Side-chain mutations in a minibinder against a staphylococcal protein

The target is a protein from Staphylococcus, or possibly one domain of it.

Target sequence: MKQLKRYIERVLRTMYSHQLSACLVALKGKMHDIDATIRYLQHKKTQLQLLIDRQTIALENKYIDLLDEQHVQCPEKINGREITKMKRDLNEIEYEYAHLERLLNQLNNERNYTQQECDLLLTLRLAY

Starting minibinder sequence: MPHFSPAEREAERRLRRLLRAAETANRKERLKILEQVANIAERHPRVLYAHPGRVLRLLARALQ

Predicted starting complex, target first:
Amino acid sequence: MKQLKRYIERVLRTMYSHQLSACLVALKGKMHDIDATIRYLQHKKTQLQLLIDRQTIALENKYIDLLDEQHVQCPEKINGREITKMKRDLNEIEYEYAHLERLLNQLNNERNYTQQECDLLLTLRLAY
Amino acid sequence: MPHFSPAEREAERRLRRLLRAAETANRKERLKILEQVANIAERHPRVLYAHPGRVLRLLARALQ
């Protein structure tokens, strides 16, 4: 402990006091930018959820329509092709939603790490 | 990269290695790393200014 504080003091003696403040400002700016990005992506995620809900209902209604058509000798190939396309389109939207969830998780982790770095620098400022 | 002398360039390379090693260092290793960083700070203070955030974080982590 005593030797540790001596090494820290030797390094701090050579650094300008504004360097710590500048680092704190930069970390806070980074967190501000991350927070803005998170808000934007959360909004996009909500929009995708509404689209997923809408497309899911549309697919269910189409399936009901196909069941009604079973008694009209409709070729399943024609009905199957439209259902296949609707399923593919929904899967693409769901894939994009999952991608946004992964990005949000990464940004939250980066935000937490950045906050921890800010807290560490503040403890250094208080101690010296 | 700032215009460093050959001695300063060597010290800066050593500092980068020390900062990289500190990312995975235990408390004993961190103390040895900190001693070497303190030596660089006193002999080549301009070199510290190349990585001020990383140096300050090293100091803060060592204090914990």

All structures and all gains or losses in binding described here come from computation, and none has been checked by experiment.

The first step mutates the binder from L to D at position 31, which is predicted to impair binding. In the parent, meaning the best design so far, L31 of helix 2 rests against target L4 and Y7. The mutant cannot be placed reliably on the target, perhaps because a charged carboxylate suits this nonpolar patch poorly. Leucine stays.

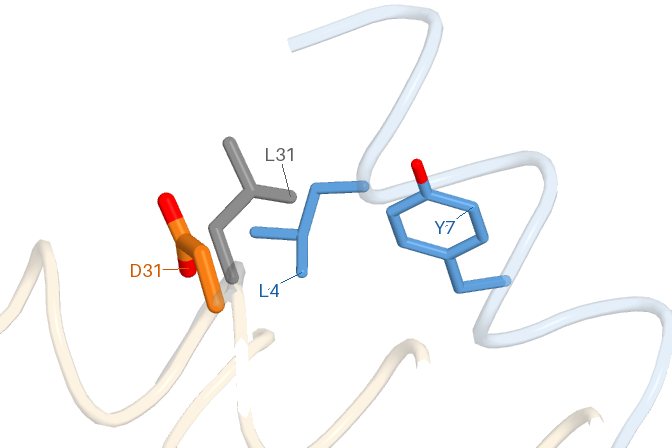
L to D at position 31 beside target L4 and Y7, with the old side chain gray, the new one orange and target residues blue. The close-ups each come from a single predicted structure, whose polar contacts are dashed; the text goes by what most predictions agree on, which may be fewer bonds.

With P to M at position 52, predicted affinity is lower, and the mutation is dropped. This helix 4 proline only grazes target M15, Q19 and C23. The mutant has no dependable bound structure, and such faint original contacts do not explain the loss.

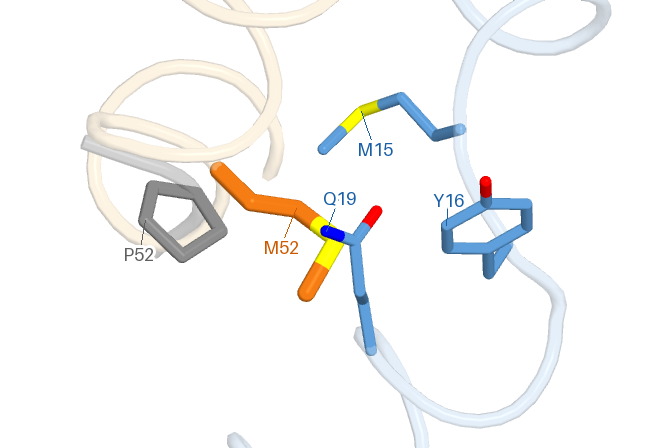
P to M at position 52, overlaid on the parent's pose, with target M15, Y16 and Q19.

A to W at position 62, also in helix 4, is inferior by the score. Tryptophan, like alanine, hardly reaches target L4. Binder L31 and L63 pick up target Q3 and K5 respectively, but binder R61 loses its salt bridge to target E117. The large ring may shift the interface while adding little itself, and alanine is retained.

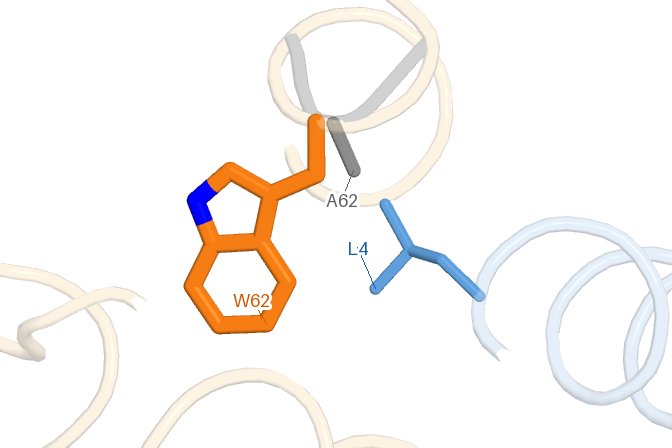
A to W at position 62, near target L4.

The next step, L to M at position 56, is predicted to be very harmful. The helix 4 leucine lies against target M15 and L20, whereas the mutant's placement is uncertain. Both side chains are hydrophobic and similar in size, so the cause is unclear, although methionine's greater flexibility may count against it. The parent stands.

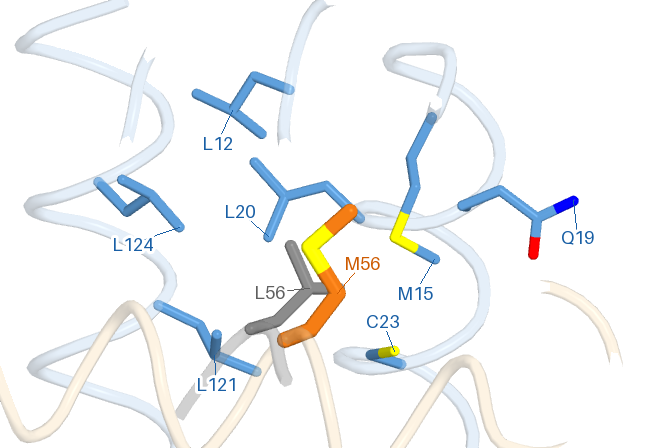
L to M at position 56, among target residues including M15, L20 and C23.

After E to M at position 42, the design is much less likely to bind, by the model, and is set aside. From helix 2, E42 lies along target R10 and forms a salt bridge with it. Methionine cannot pair with that positive charge, which may be why no convincing complex emerges.

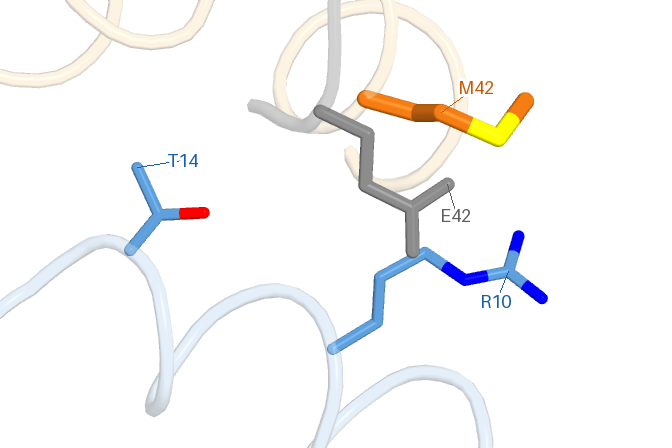
E to M at position 42, with target R10 and T14.

R to W at position 61 is predicted to impair binding severely. The helix 4 arginine pairs with target E117 and leans on target L120, while the mutant has no well-defined binding mode. A rigid, uncharged ring probably cannot imitate a flexible chain with a polar tip, and arginine remains.

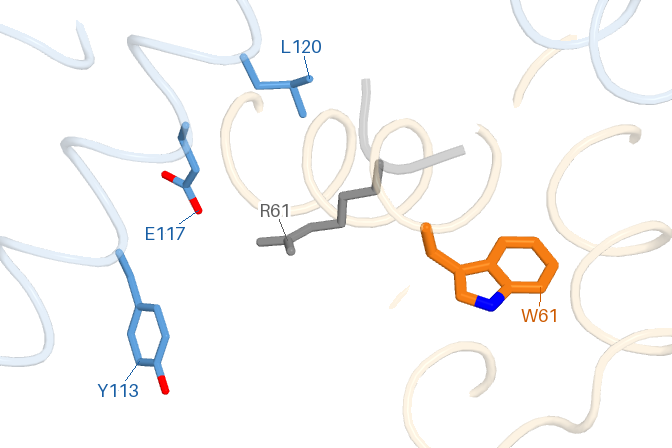
R to W at position 61, with target Y113, E117 and L120.

V to I at position 37 leaves predicted affinity about the same. Valine in helix 2 just brushes target V11, and isoleucine's extra carbon closes the gap. That firmer contact brings no evident benefit, so the parent keeps valine.

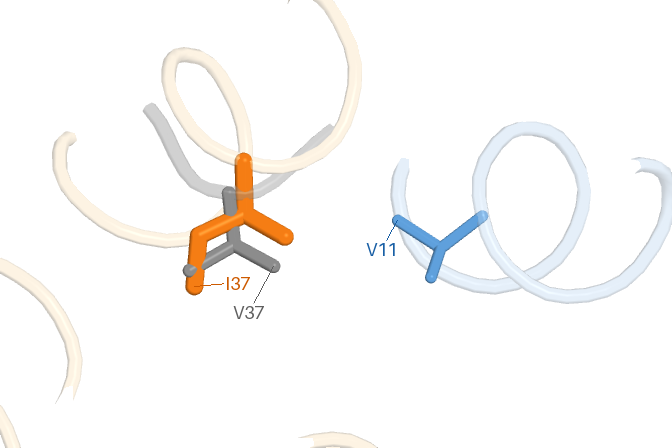
V to I at position 37, beside target V11.

The following step combines E to D at position 35 with A to R at position 60, and is far inferior by the score. Binder E35 touches and hydrogen bonds to target Y7, while binder A60 nestles among target L120, L121 and L124. The double mutant cannot be positioned with confidence. Aspartate may be too short for the hydrogen bond, or arginine too large and charged for the leucine cluster, but their effects cannot be separated. Neither is kept.

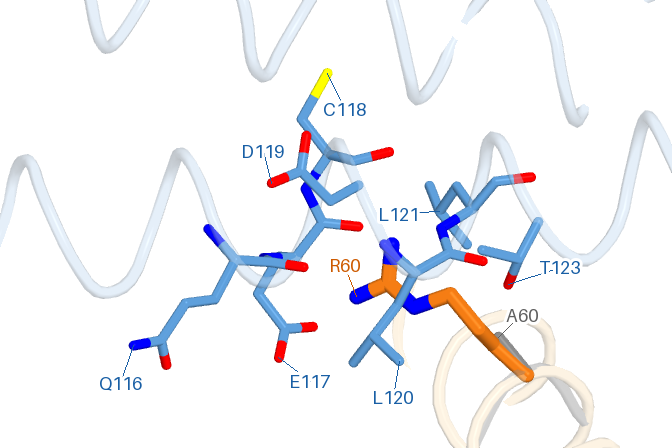
A to R at position 60, overlaid on the parent's pose, with target residues including E117, L120 and L121.

Predicted affinity is much lower with L to F at position 63, which is discarded. Near the end of helix 4, leucine fits between target I8, L124 and Y128. Phenylalanine is also hydrophobic but yields no reliable complex, suggesting that its broad ring is a poor shape for this space.

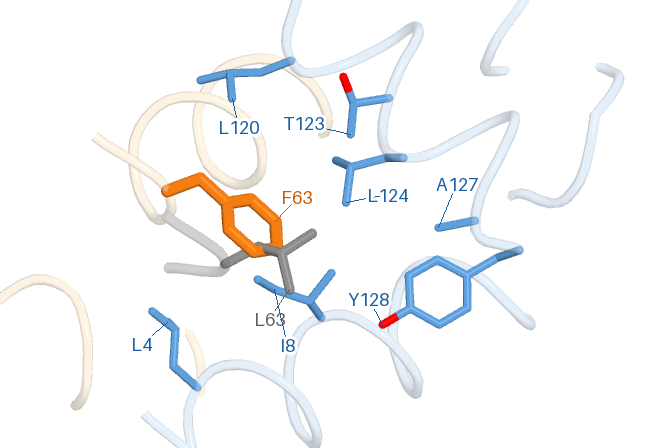
L to F at position 63, among target residues including I8, L124 and Y128.

R to I at position 57 is predicted to improve binding greatly, and this mutant becomes the parent. The helix 4 arginine contacts target E117 and forms a salt bridge with it. Isoleucine gives up the charge pair, still touches E117 and also reaches target L121. Meanwhile binder A60 loses its contact with L121, and binder R61 gains a hydrogen bond to target Y113. A branched hydrophobic group beside the target leucine appears to be worth more here than the salt bridge.

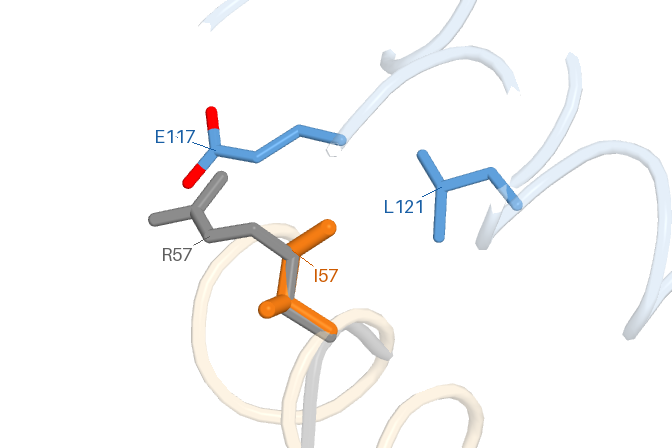
R to I at position 57, with target E117 and L121.

On this new parent, L to I at position 48 is predicted to be helpful and is carried forward. Either isomer meets target M15 from helix 3. The differences arise elsewhere, as binder A41 gains contact with target V11 and binder P52 with target Q19. Moving the branch point nearer the backbone may let the neighboring helices settle more closely on the target.

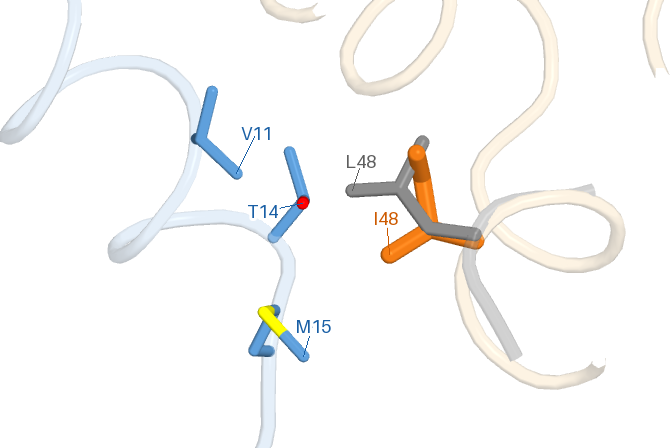
L to I at position 48, with target V11, T14 and M15.

Together, E to R at position 35 and P to A at position 52 are predicted to be harmless but offer no gain, and neither is adopted. Arginine keeps the contact with target Y7 and alanine the one with target Q19, although binder Y49 loses touch with Q19. At least in this pairing, position 35 does not seem to need a negative charge.

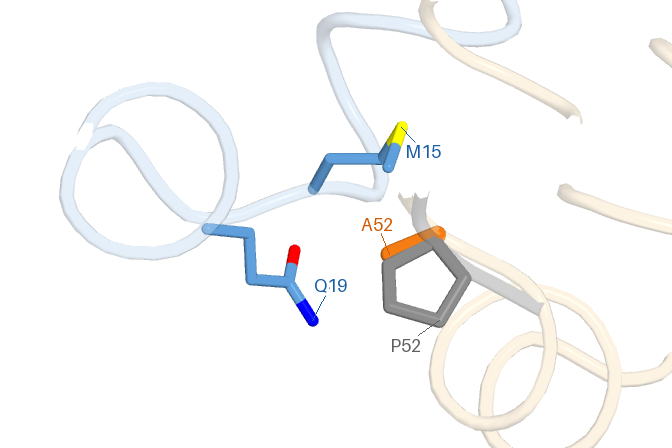
P to A at position 52, with target M15 and Q19.

P to M at position 52 returns alongside A to G at position 62, and the design is less likely to bind, by the model. Methionine extends proline's contact with target Q19 to M15 and C23, while glycine only skims target L4 and I8. Binder L56 gains C23, but binder I48 loses M15. Methionine may displace I48, and glycine may loosen helix 4. The earlier result for methionine alone casts suspicion on it without clearing glycine, and both are dropped.

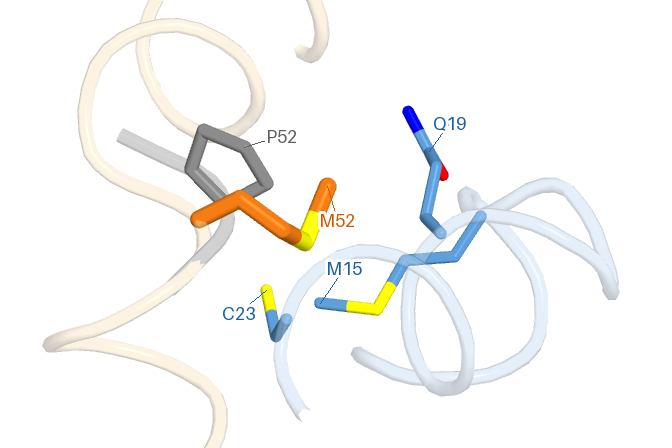
P to M at position 52, with target M15, Q19 and C23.

L to F at position 56 is about level with the parent by the score. The ring preserves leucine's contacts with target M15 and L20 and adds L12, Q19, C23 and L124. Binder V55 gains target M15, while binder Y49 loses target Q19. The site apparently has room for phenylalanine, but wider contact does not raise predicted affinity, so leucine stays.

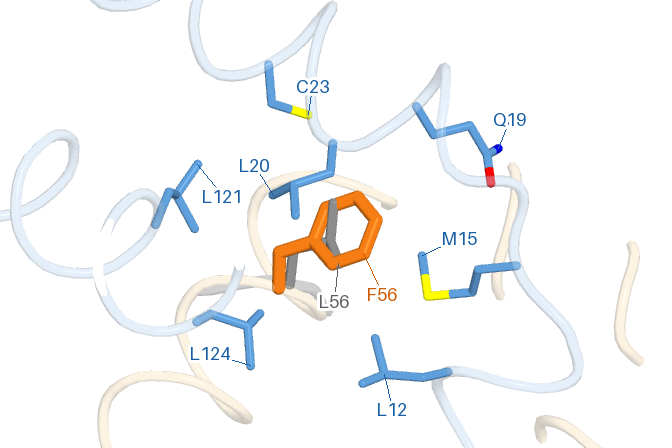
L to F at position 56, among target residues including L12, M15, L20, C23 and L124.

With G to M at position 53, predicted affinity is essentially unchanged. Glycine in helix 4 scarcely meets target C23, whereas methionine lies across C23 and L27. Binder P52 and L56 also gain C23, and binder Y49 again loses target Q19. The gains and the loss may offset each other, and the parent is retained.

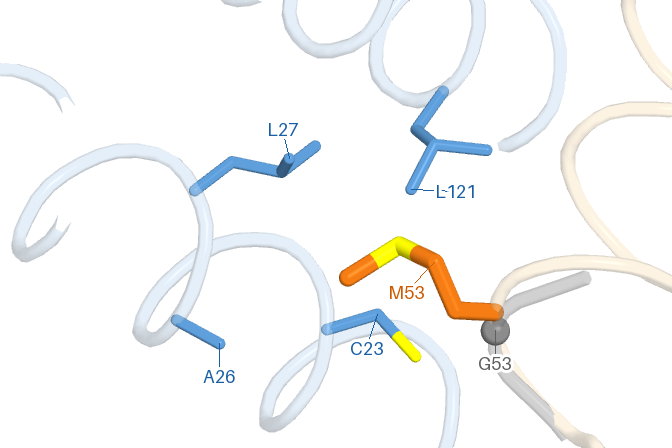
G to M at position 53, with target C23, A26, L27 and L121.

A to P at position 60 is predicted to be strongly harmful and is rejected. Alanine sits against target L120 and L124, and the mutant has no trustworthy bound arrangement. Proline lacks the backbone amide hydrogen that a helix relies on, so it probably distorts helix 4 where it meets these leucines.

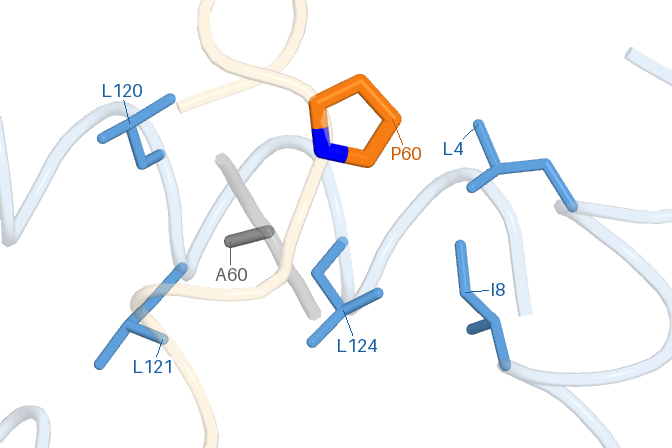
A to P at position 60, overlaid on the parent's pose, with target residues including L120, L121 and L124.

Pairing L to W at position 56 with L to Q at position 59 makes the design far less likely to bind, by the model. In the parent, L56 contacts target M15 and L20, and L59 is surrounded by target I8, V11, L12 and L124. The mutant's position on the target is unresolved. Tryptophan may exceed the room that phenylalanine finds, or glutamine may bury a polar amide among nonpolar groups. Either could be responsible, and both leucines remain.

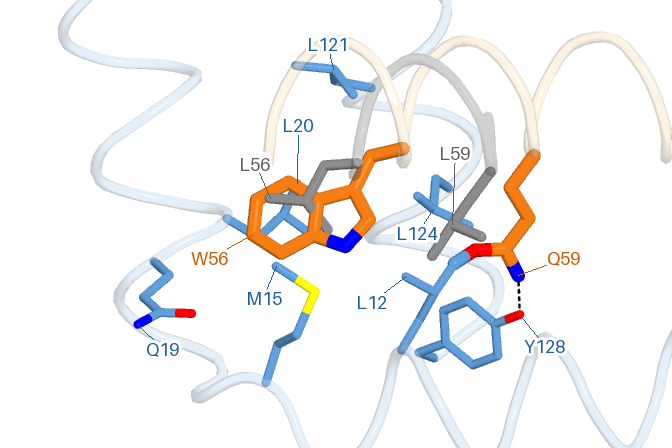
L to W at position 56 and L to Q at position 59, with target residues including L12, M15, L20 and L124.

Pairing Y to R at position 49 with G to M at position 53 is superior by the score, and both mutations are kept. The helix 3 tyrosine hydrogen bonds to the backbone of target T14 and rests on target Y16 and Q19. Arginine preserves the T14 bond and the Y16 contact, adds a hydrogen bond to Y16, and bonds to Q19 through its own backbone. Methionine again covers target C23 and L27, binder P52 and L56 gain C23, and binder A38 gains target Y7. Since methionine alone is neutral on the same parent, arginine's polar bonds probably make the difference, though they may need methionine alongside.

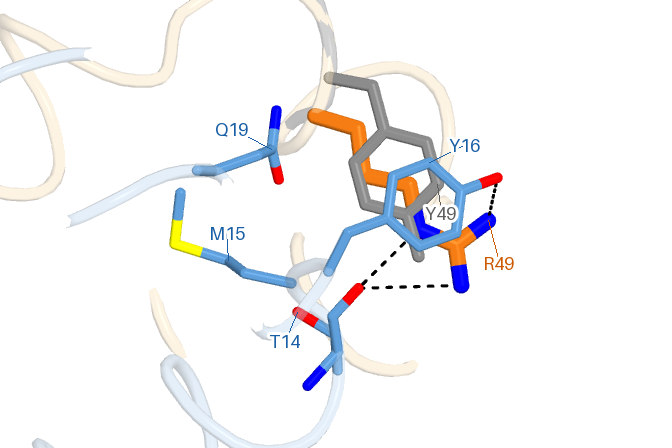
Y to R at position 49, with target T14, M15, Y16 and Q19.

This design, carrying I48, R49, M53 and I57, is the best overall, and its predicted affinity is far higher than that of the starting binder.

Final sequence: MPHFSPAEREAERRLRRLLRAAETANRKERLKILEQVANIAERHPRVIRAHPMRVLILLARALQ

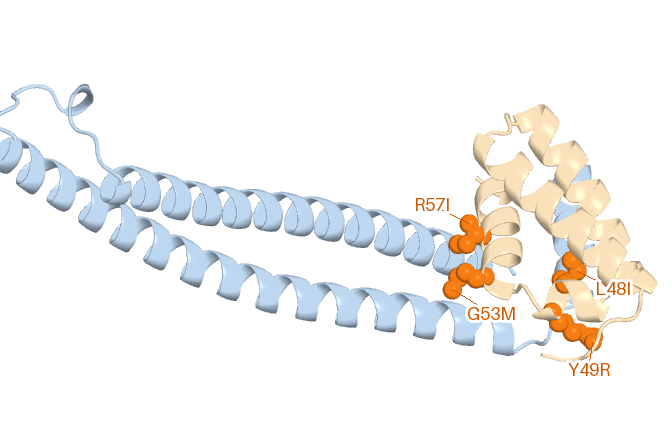
The final complex, with the target pale blue, the binder pale orange and side chains that differ from the start as orange spheres.

Against this target, the predictions favor a hydrophobic face on binder helix 4. Leucines at positions 56, 59 and 63 cover the surface formed by target I8, V11, L12, M15, L20, L124 and Y128. A small, helix-compatible alanine suits position 60, and isoleucine in place of arginine at position 57, beside target L121, gives the largest predicted gain. In helix 3, isoleucine is preferred to leucine at position 48, and in helix 2, nonpolar L31 suits target L4 and Y7. Around this core the predictions favor polar partners: binder E42 for target R10, binder R61 for target Y113, and binder R49, accompanied by M53, for target T14, Y16 and Q19.

The predictions disfavor aspartate at binder position 31, methionine at 42, 52 or 56, proline at 60, tryptophan at 61 or 62, and phenylalanine at 63. Arginine at 60 and glutamine at 59 are also suspect, although each appears only in a double mutant. Added contact alone, as at positions 37, 53 and 56, is not enough to raise predicted affinity.